# Fitting a helical minibinder to a 2Fe-2S ferredoxin domain

The target is a 2Fe-2S ferredoxin-type domain-containing protein from the Bacteroidota/Chlorobiota group, and the sequence used here may represent just one domain of it. Domains of this family typically carry a small iron-sulfur cluster that transfers electrons.

The site is made mostly of loops. One stretch is rich in cysteines and small residues, along with a tyrosine and an isoleucine. A second carries two glutamates, while a helix supplies a third glutamate and a strand adds an arginine.

Target sequence: MEHMEQTSQLITRRVKVRLYGQDHEFSVEPDETILAAAQRANLDPPYACQIGACCTCRARLVSGTAIMDEREALSDDEIADGYILTCQAHPTSDDCFADYDQ

The starting design, a helical minibinder of 82 residues: DKIVREMREKLEEAADIIREQLKEEGSPVLEENLREVEEMLKNVENLTKPEFLVEFPYIIKRMPKKARKKALKLMREFTLNN

Predicted starting complex, target first:
């Protein structure tokens, strides 16, 4: 049996990040944040609080879409510019590219 | 030490935010937040940046919304500059 289109929130997705001048690609599980997945992939992205308050994990989402559990620490201008808090972010598309170097 | 000065400055600004809001409305939550910030200030000379980046956000997240929004701005400024 086959659904023609699965809902985007129910699948593991691949995400690309730019970190310290290098690009990395890894899978993000449905309930996993981008930060947690990067750590599971043995990367060392910046983070501290992991509760969405300190912006240390901030990255710019250059392509794709994501939802965040909490984004109150981002300004309206940052949100408009595409910034996400990777400790709170879950990809909702297959083409996410998050740039930590911006 | 620049990092200690920056941490002290942000904690002092946070305390001022809380004190100003206490003038507008009394709040046991804000009073506890103020005590927490003042305790960090008392010990700021021995506070490391990693400790600050964990402890201060946890205090901020427990603040009432109006104070929290202002304090999150302080946190963002510290993070982007340090």
């Amino acid at each position: 049996m086959e659904h023609m289109e699965q809902t985007s929130q129910l699948i593991t997705r691949r995400v690309k990040v730019r970190l310290y001048g290098q690009d990395h690609e890894f899978s993000v599980e449905p309930d996993e944040t981008i930060l947690a997945a990067a750590q599971r992939a043995n990367l060392d992205p910046p983070y501290a609080c992991q509760i969405g308050a300190c912006c240390t994990c901030r990255a710019r989402l250059v392509s794709g879409t994501a939802i965040m559990d909490e984004r109150e620490a981002l300004s309206d201008d940052e949100i408009a510019d595409g910034y996400i808090l990777t400790c709170q972010a879950h990809p909702t598309s297959d083409d996410c590219f998050a740039d930590y170097d911006q | 030490d620049k990092i200690v000065r920056e941490m002290r400055e942000k904690l002092e600004e946070a305390a001022d935010i809380i004190r100003e809001q206490l003038k507008e409305e009394g709040s046991p939550v804000l009073e506890e937040n103020l005590r927490e910030v003042e305790e960090m200030l008392k010990n700021v000379e021995n506070l490391t940046k990693p400790e600050f980046l964990v402890e201060f956000p946890y205090i901020i997240k427990r603040m009432p919304k109006k104070a929290r929004k202002k304090a999150l701005k302080l946190m963002r400024e510290f993070t982007l500059n340090n």

Every structure here is a computed model of the complex, and every binding outcome is a prediction from such models, not a measurement. Each design is made from, and compared with, the best one so far, which we call the template. The starting design is the first template, and the model cannot place it on the target with any certainty.

## Along binder helices 3 and 4

Val54Ile/Leu72Tyr/Met75Glu is predicted to render the binder less potent at binding the target. On helix 3, a branched side chain grows by one carbon. On helix 4, leucine gives way to a larger aromatic ring, and a flexible nonpolar methionine becomes an acid. Neither this design nor the template has a trustworthy position on the target, so there are no contacts to explain the decline.

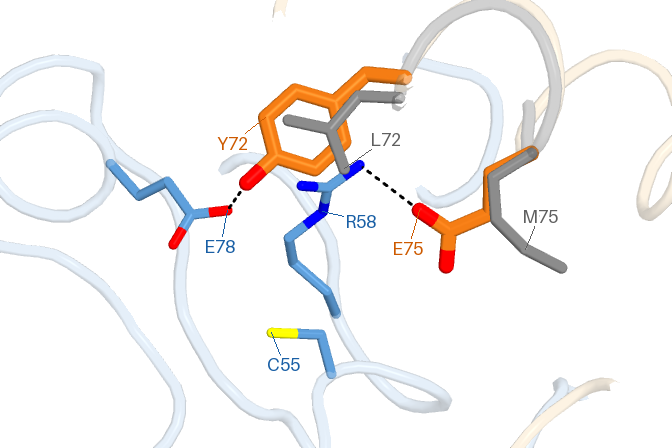
Leu72Tyr and Met75Glu near target Cys55, Arg58 and Glu78, with the old binder laid onto the new pose, old side chains in gray, new ones in orange and target residues in blue. Here and below, any dashes link polar atoms that lie close in one sampled model; the discussion ignores those that don't recur across predictions.

By the model's reckoning, the Leu53Ile/Lys61Glu/Lys69Arg variant is a weaker binder than the template. Two of these substitutions are conservative, while Lys61Glu reverses a charge. An added acid could be unwelcome at a site that already has several glutamates, but the docking remains uncertain and the three effects cannot be separated.

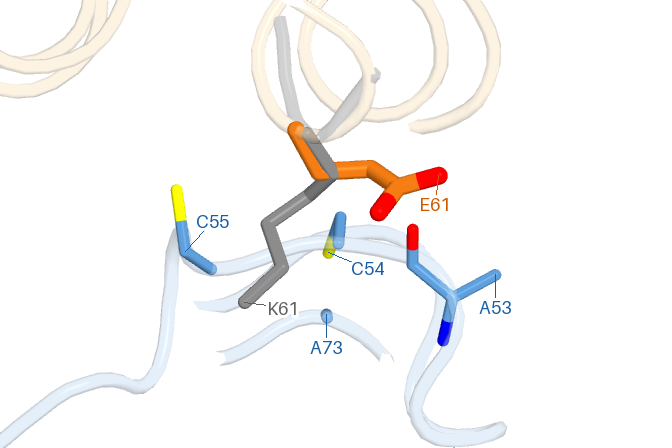
Lys61Glu with target Ala53, Cys54, Cys55 and Ala73, the old binder superimposed on the new pose.

For this binder, Pro57Thr is predicted to hinder binding. Threonine restores the backbone NH that proline lacks, which might seem useful within helix 3. However, it branches right beside the backbone and is itself a mediocre helix former. With neither version reliably docked, the cause stays open.

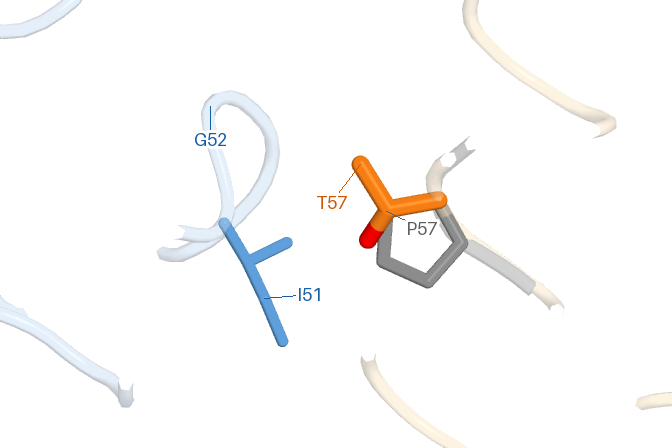
Pro57Thr beside target Ile51 and Gly52, with the old binder overlaid on the new pose.

Leu53Phe/Arg68Ala/Leu72Tyr renders the binder less potent in the prediction. Two leucines become aromatic residues, and helix 4 loses a long, positively charged side chain. Larger rings can bury more surface, but only where there is room for them. The model again settles on no arrangement, so we cannot tell whether bulk or charge is at fault.

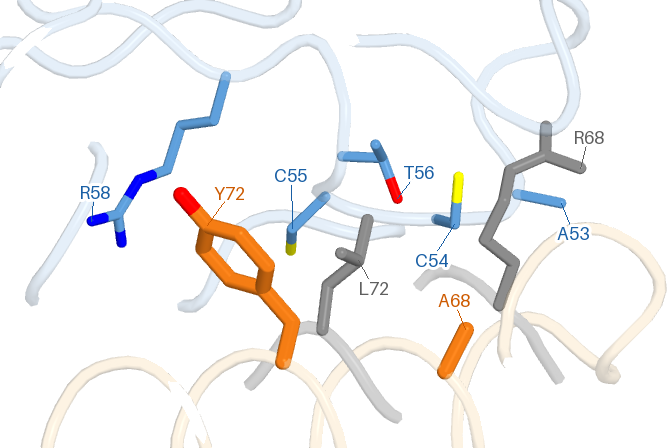
Leu72Tyr and Arg68Ala with target Ala53, Cys54, Cys55, Thr56 and Arg58, the old binder aligned to the new pose.

The model rates the Leu53Ser/Met75Trp/Thr79Val variant a weaker binder than the template. Helix 3 trades a nonpolar side chain for a small polar one, while helix 4 gains a bulky indole and loses the hydroxyl at position 79. The complex is too uncertain to tie the result to any one of these.

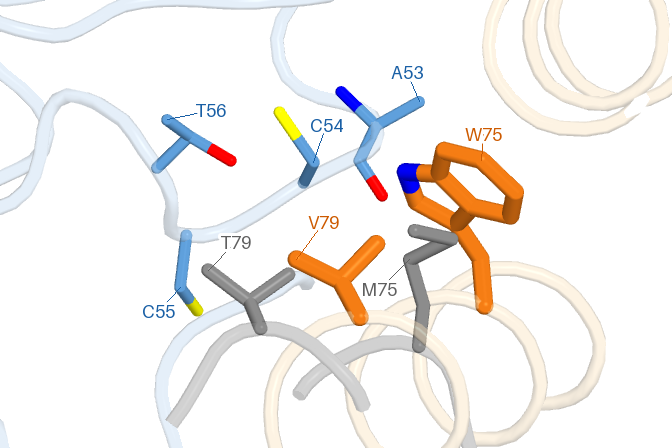
Thr79Val and Met75Trp alongside target Ala53, Cys54, Cys55 and Thr56.

Leu72Asn, on its own, is expected to hinder binding. Asparagine is close to leucine in size, but it is polar and less comfortable in a helix. The result suggests that the binder benefits from leucine here, although there is no dependable pose to show how.

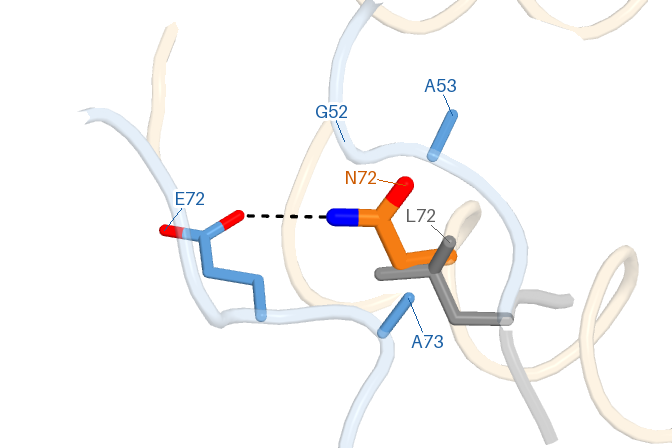
Leu72Asn with target Gly52, Ala53, Glu72 and Ala73.

Leu53Ala/Arg68Asp/Lys69Leu leaves the binder with lower predicted potency. It shortens a nonpolar side chain on helix 3, removes two positive charges from helix 4 and adds a negative one. That shift could disfavor an acidic site, but the binder's placement is still unresolved and the substitutions come as a group. The starting design remains the template.

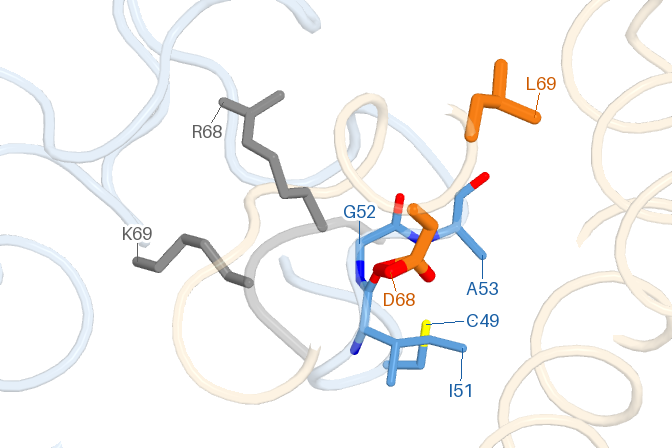
Arg68Asp and Lys69Leu with target Cys49, Ile51, Gly52 and Ala53, the old binder laid over the new pose.

## Binder positions 50 and 80

By the model's reckoning, the Pro50Gln variant is a far stronger binder than the template. The binder now takes up a defined position, in which its Gln50 brushes target Tyr47 and Ala48. So light a contact seems too little to account for so large a gain. A plausible inference is that removing the rigid proline lets this part of helix 3 adopt a shape better suited to the target.

The pose also shows what helix 4 does. Binder Leu72 lies against target Ala53, Glu72 and Ala73, binder Met75 and Thr79 meet target Cys54, and binder Arg76 reaches target Cys55 and Glu78. Pro50Gln is carried forward, and this design becomes the template.

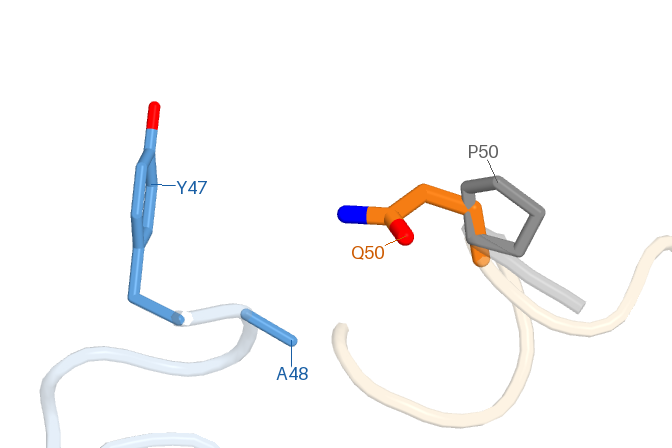
Pro50Gln next to target Tyr47 and Ala48.

For this binder, Leu80His hinders binding in the model. The leucine only grazes target Arg58 and Glu78, whereas histidine forms hydrogen bonds to both. Its neighbors change partners too. Binder Arg76 gives up its salt bridge to target Glu78 and its contact with Cys55, and instead rests against target Ala73 and Leu74, with a hydrogen bond to the Ala73 backbone. Binder Thr79 loses its packing against target Cys54.

The new hydrogen bonds apparently fail to repay what is lost nearby, which is a reason to judge any substitution across the whole interface. The template keeps Leu80.

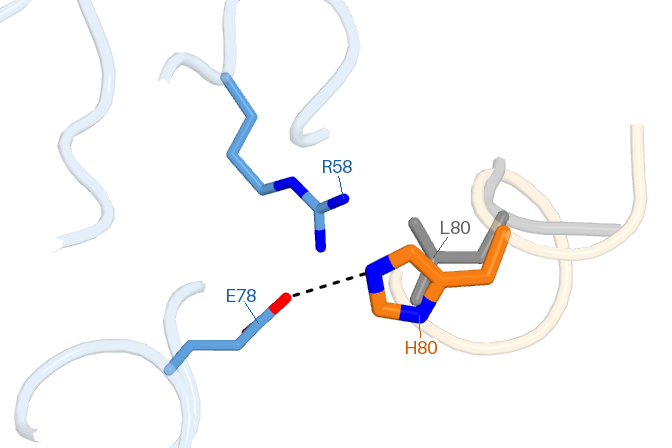
Leu80His with target Arg58 and Glu78.

## The face of helix 4

Gln50Met/Met75Arg/Arg76Gln is predicted to render the binder far less potent. In the template, Gln50 lightly touches target Tyr47 and Ala48, Met75 leans on target Cys54, and Arg76 lies against target Cys55 while pairing with Glu78. The variant no longer docks convincingly. Glutamine cannot reproduce a salt bridge, and arginine puts a charge where methionine offered nonpolar contact. Either could matter, as could the change at binder position 50, and this design does not distinguish among them.

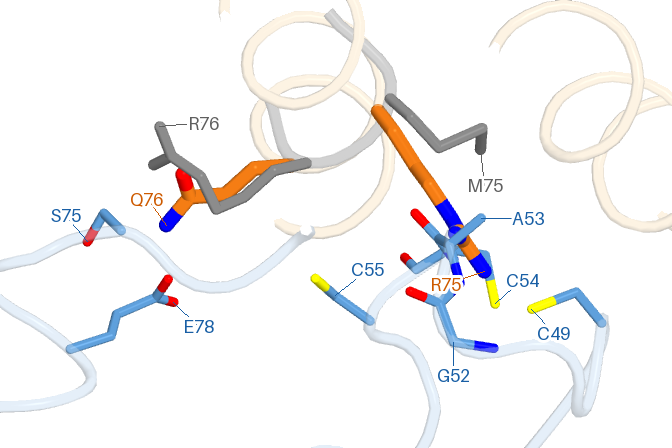
Arg76Gln and Met75Arg, with the variant laid onto the template's pose, near target Cys49, Gly52, Ala53, Cys54, Cys55, Ser75 and Glu78.

Leu72Asn, now made in the Gln50 background, gives what the model judges a far weaker binder than the template. This time we can see what is given up. Binder Leu72 spans two target loops, touching Ala53 in one and Glu72 and Ala73 in the other, and with asparagine the defined pose disappears. Alanine methyl groups suit a leucine but offer an amide no hydrogen bonds to replace those it makes with water. That mismatch would fit the decline in both backgrounds.

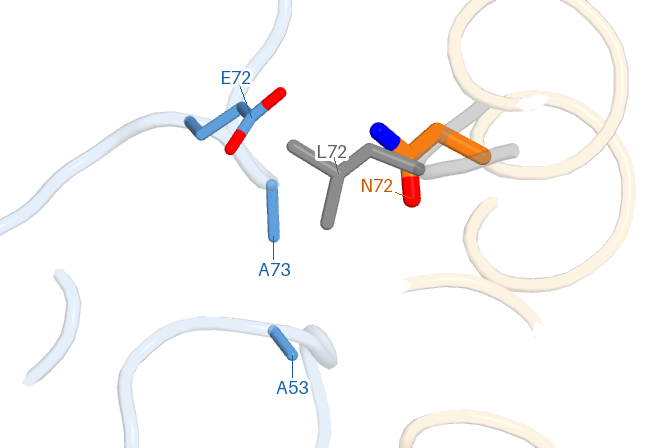
Leu72Asn beside target Ala53, Glu72 and Ala73.

## The N-terminus and the surface facing target Ile51

Asp1Ser/Lys2Tyr/Tyr58Ile is computed to help binding. Binder positions 1 and 2 make no lasting contact with the target, before or after. At position 58, tyrosine rests against target Ile51, and the smaller isoleucine only skims it, so the contacts offer no clear explanation. Less bulk may let helix 3 sit more comfortably, or the N-terminal substitutions may act indirectly. None can be credited alone, and all three pass into the new template.

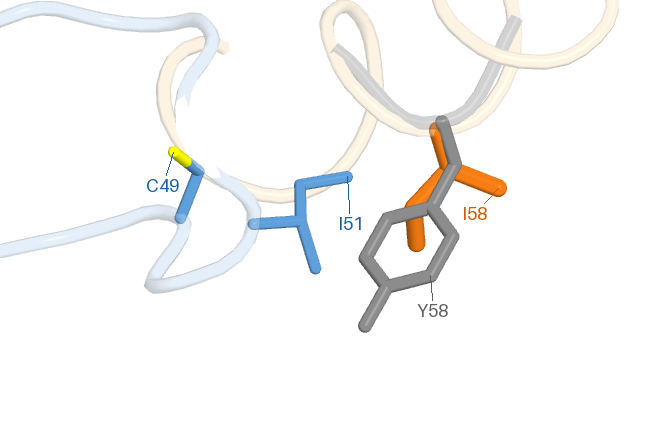
Tyr58Ile with target Cys49 and Ile51.

Pro57Trp renders the binder far less potent, according to the model. Binder Pro57 nestles against target Cys49, Ile51 and Ala53, in the cysteine-rich loop. With tryptophan in its place, no reliable complex emerges. The likely reason is steric: helix 3 passes close to the loop here, and a large double ring would push the two apart.

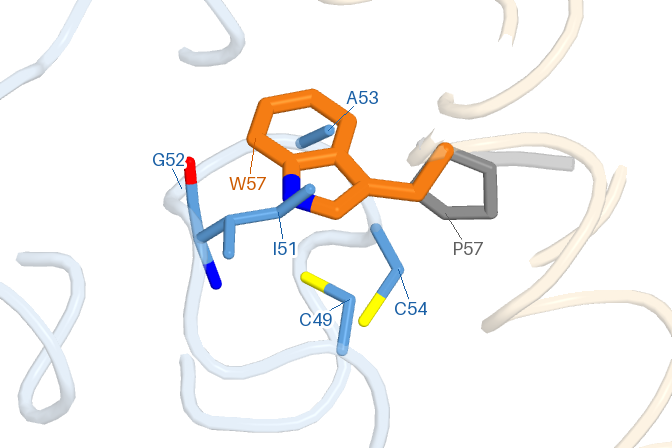
Pro57Trp, with the variant superimposed on the template's pose, among target Cys49, Ile51, Gly52, Ala53 and Cys54.

By the model's reckoning, the Pro57Ala variant is a stronger binder than the template. Alanine keeps the contacts with target Cys49 and Ile51 and loses the one with Ala53. New packing appears elsewhere: binder Leu53 against target Cys54, binder Arg68 against target Glu72, and binder Met75 against target Ala53.

Alanine is compact and favors a regular helix, which may allow both helices to settle more closely. Simply removing proline does not seem to be enough, since tryptophan fares poorly here, as does threonine in the starting background. A preference for a small side chain that suits a helix fits all three results. Pro57Ala joins the template.

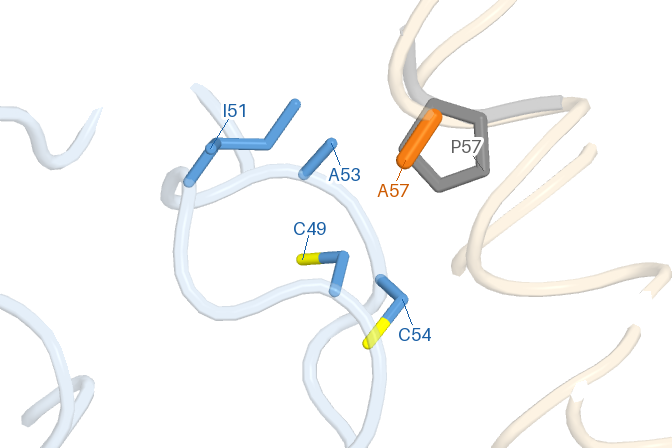
Pro57Ala with target Cys49, Ile51, Ala53 and Cys54.

## Around the target's glutamates

For the Ala57 template, Leu80His is predicted to be roughly binding-neutral. Leucine again makes only glancing contact with target Arg58 and Glu78, but here histidine finds no steady partner. Binder Arg76 loses its contact with target Cys55 and its salt bridge to Glu78, and binder Met75 parts from target Ala53. The contacts do not explain why these losses cost so little. Histidine brings no advantage in either background, and Leu80 stays.

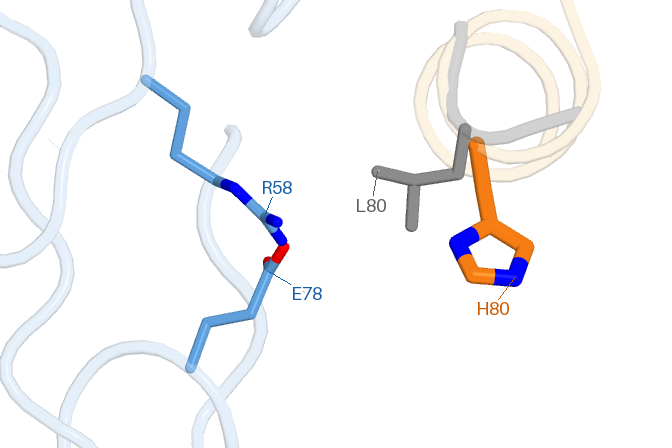
Leu80His shown with target Arg58 and Glu78.

Lys61Pro makes the binder far less potent in the prediction. The lysine does two jobs: it lies along target Ile51 and Ala53, and its charged tip forms salt bridges with target Glu70 and Glu72. Proline retains only a faint contact with Ile51, and a new contact between binder Thr79 and target Thr56 does not make up the difference. Lost reach and charge probably contribute, though proline may also distort helix 3.

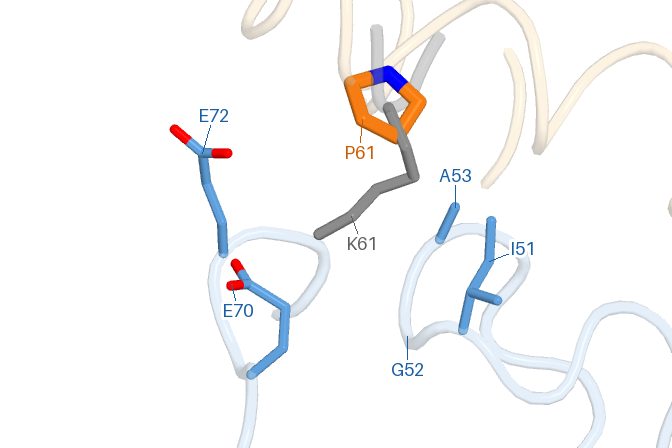
Lys61Pro with target Ile51, Gly52, Ala53, Glu70 and Glu72.

The model rates the Lys61Gln/Arg68Glu/Leu72Val variant a far weaker binder than the template. All three original binder residues touch target Glu72, with Lys61 and Arg68 forming salt bridges to it, and the variant cannot be placed with confidence. Glutamine removes one positive charge, glutamate reverses the other, and valine shortens the side chain that reaches target Ala53 and Ala73. Charge repulsion and looser packing are both reasonable explanations, but their shares are unknown. The template is unchanged.

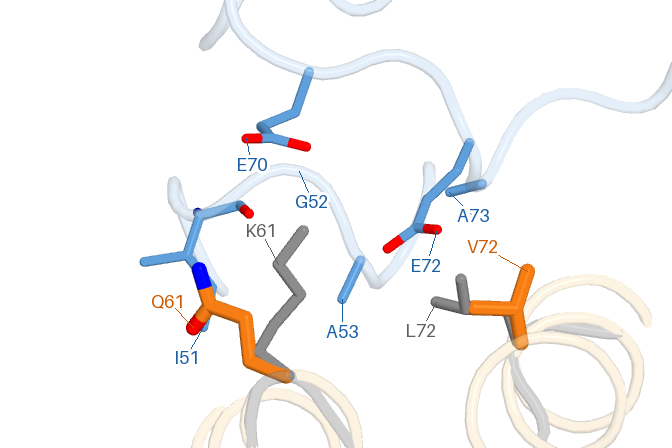
Lys61Gln and Leu72Val, with the variant overlaid on the template's pose, near target Ile51, Gly52, Ala53, Glu70, Glu72 and Ala73.

## The interface as a whole

The best design of the series carries Asp1Ser/Lys2Tyr/Pro50Gln/Pro57Ala/Tyr58Ile. It is predicted to bind far better than the starting design, and its interface is modeled with confidence.

Its sequence: SYIVREMREKLEEAADIIREQLKEEGSPVLEENLREVEEMLKNVENLTKQEFLVEFAIIIKRMPKKARKKALKLMREFTLNN

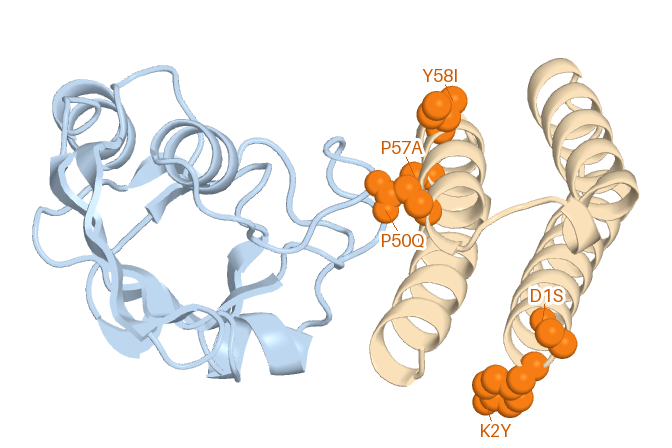
The whole final complex, with the target in pale blue, the binder in pale orange and the side chains that differ from the start as orange spheres.

The predictions favor a binder that lays two helices against the target's cysteine-rich loop and meets the neighboring glutamates with positive charge. On helix 3, they prefer glutamine to proline at position 50, next to target Ala48, and a small alanine at position 57, against target Cys49 and Ile51. Both preferences rest on single substitutions. Between them, binder Leu53 covers target Ala48 and Cys54.

On helix 4, the clearest preference is for nonpolar leucine at position 72, over target Ala53 and Ala73. Binder Met75 adds packing against target Ala53 and Cys54, while binder Thr79 touches target Cys55 and forms a hydrogen bond to the Cys54 backbone. Long, basic side chains complete the interface: binder Lys61 pairs with target Glu70 and Glu72, binder Arg68 with target Glu72, and binder Arg76 with target Glu78. Binder positions 53, 68, 75, 76 and 79 change only in combination with others, so the case for each depends mainly on its modeled contacts.

The predictions argue against proline at binder positions 50 and 61, bulk at 57, a polar amide at 72, and combinations that strip or reverse the positive charges facing the glutamates. They also give no reward to new hydrogen bonds at position 80 when a neighboring salt bridge and nearby packing are lost in exchange.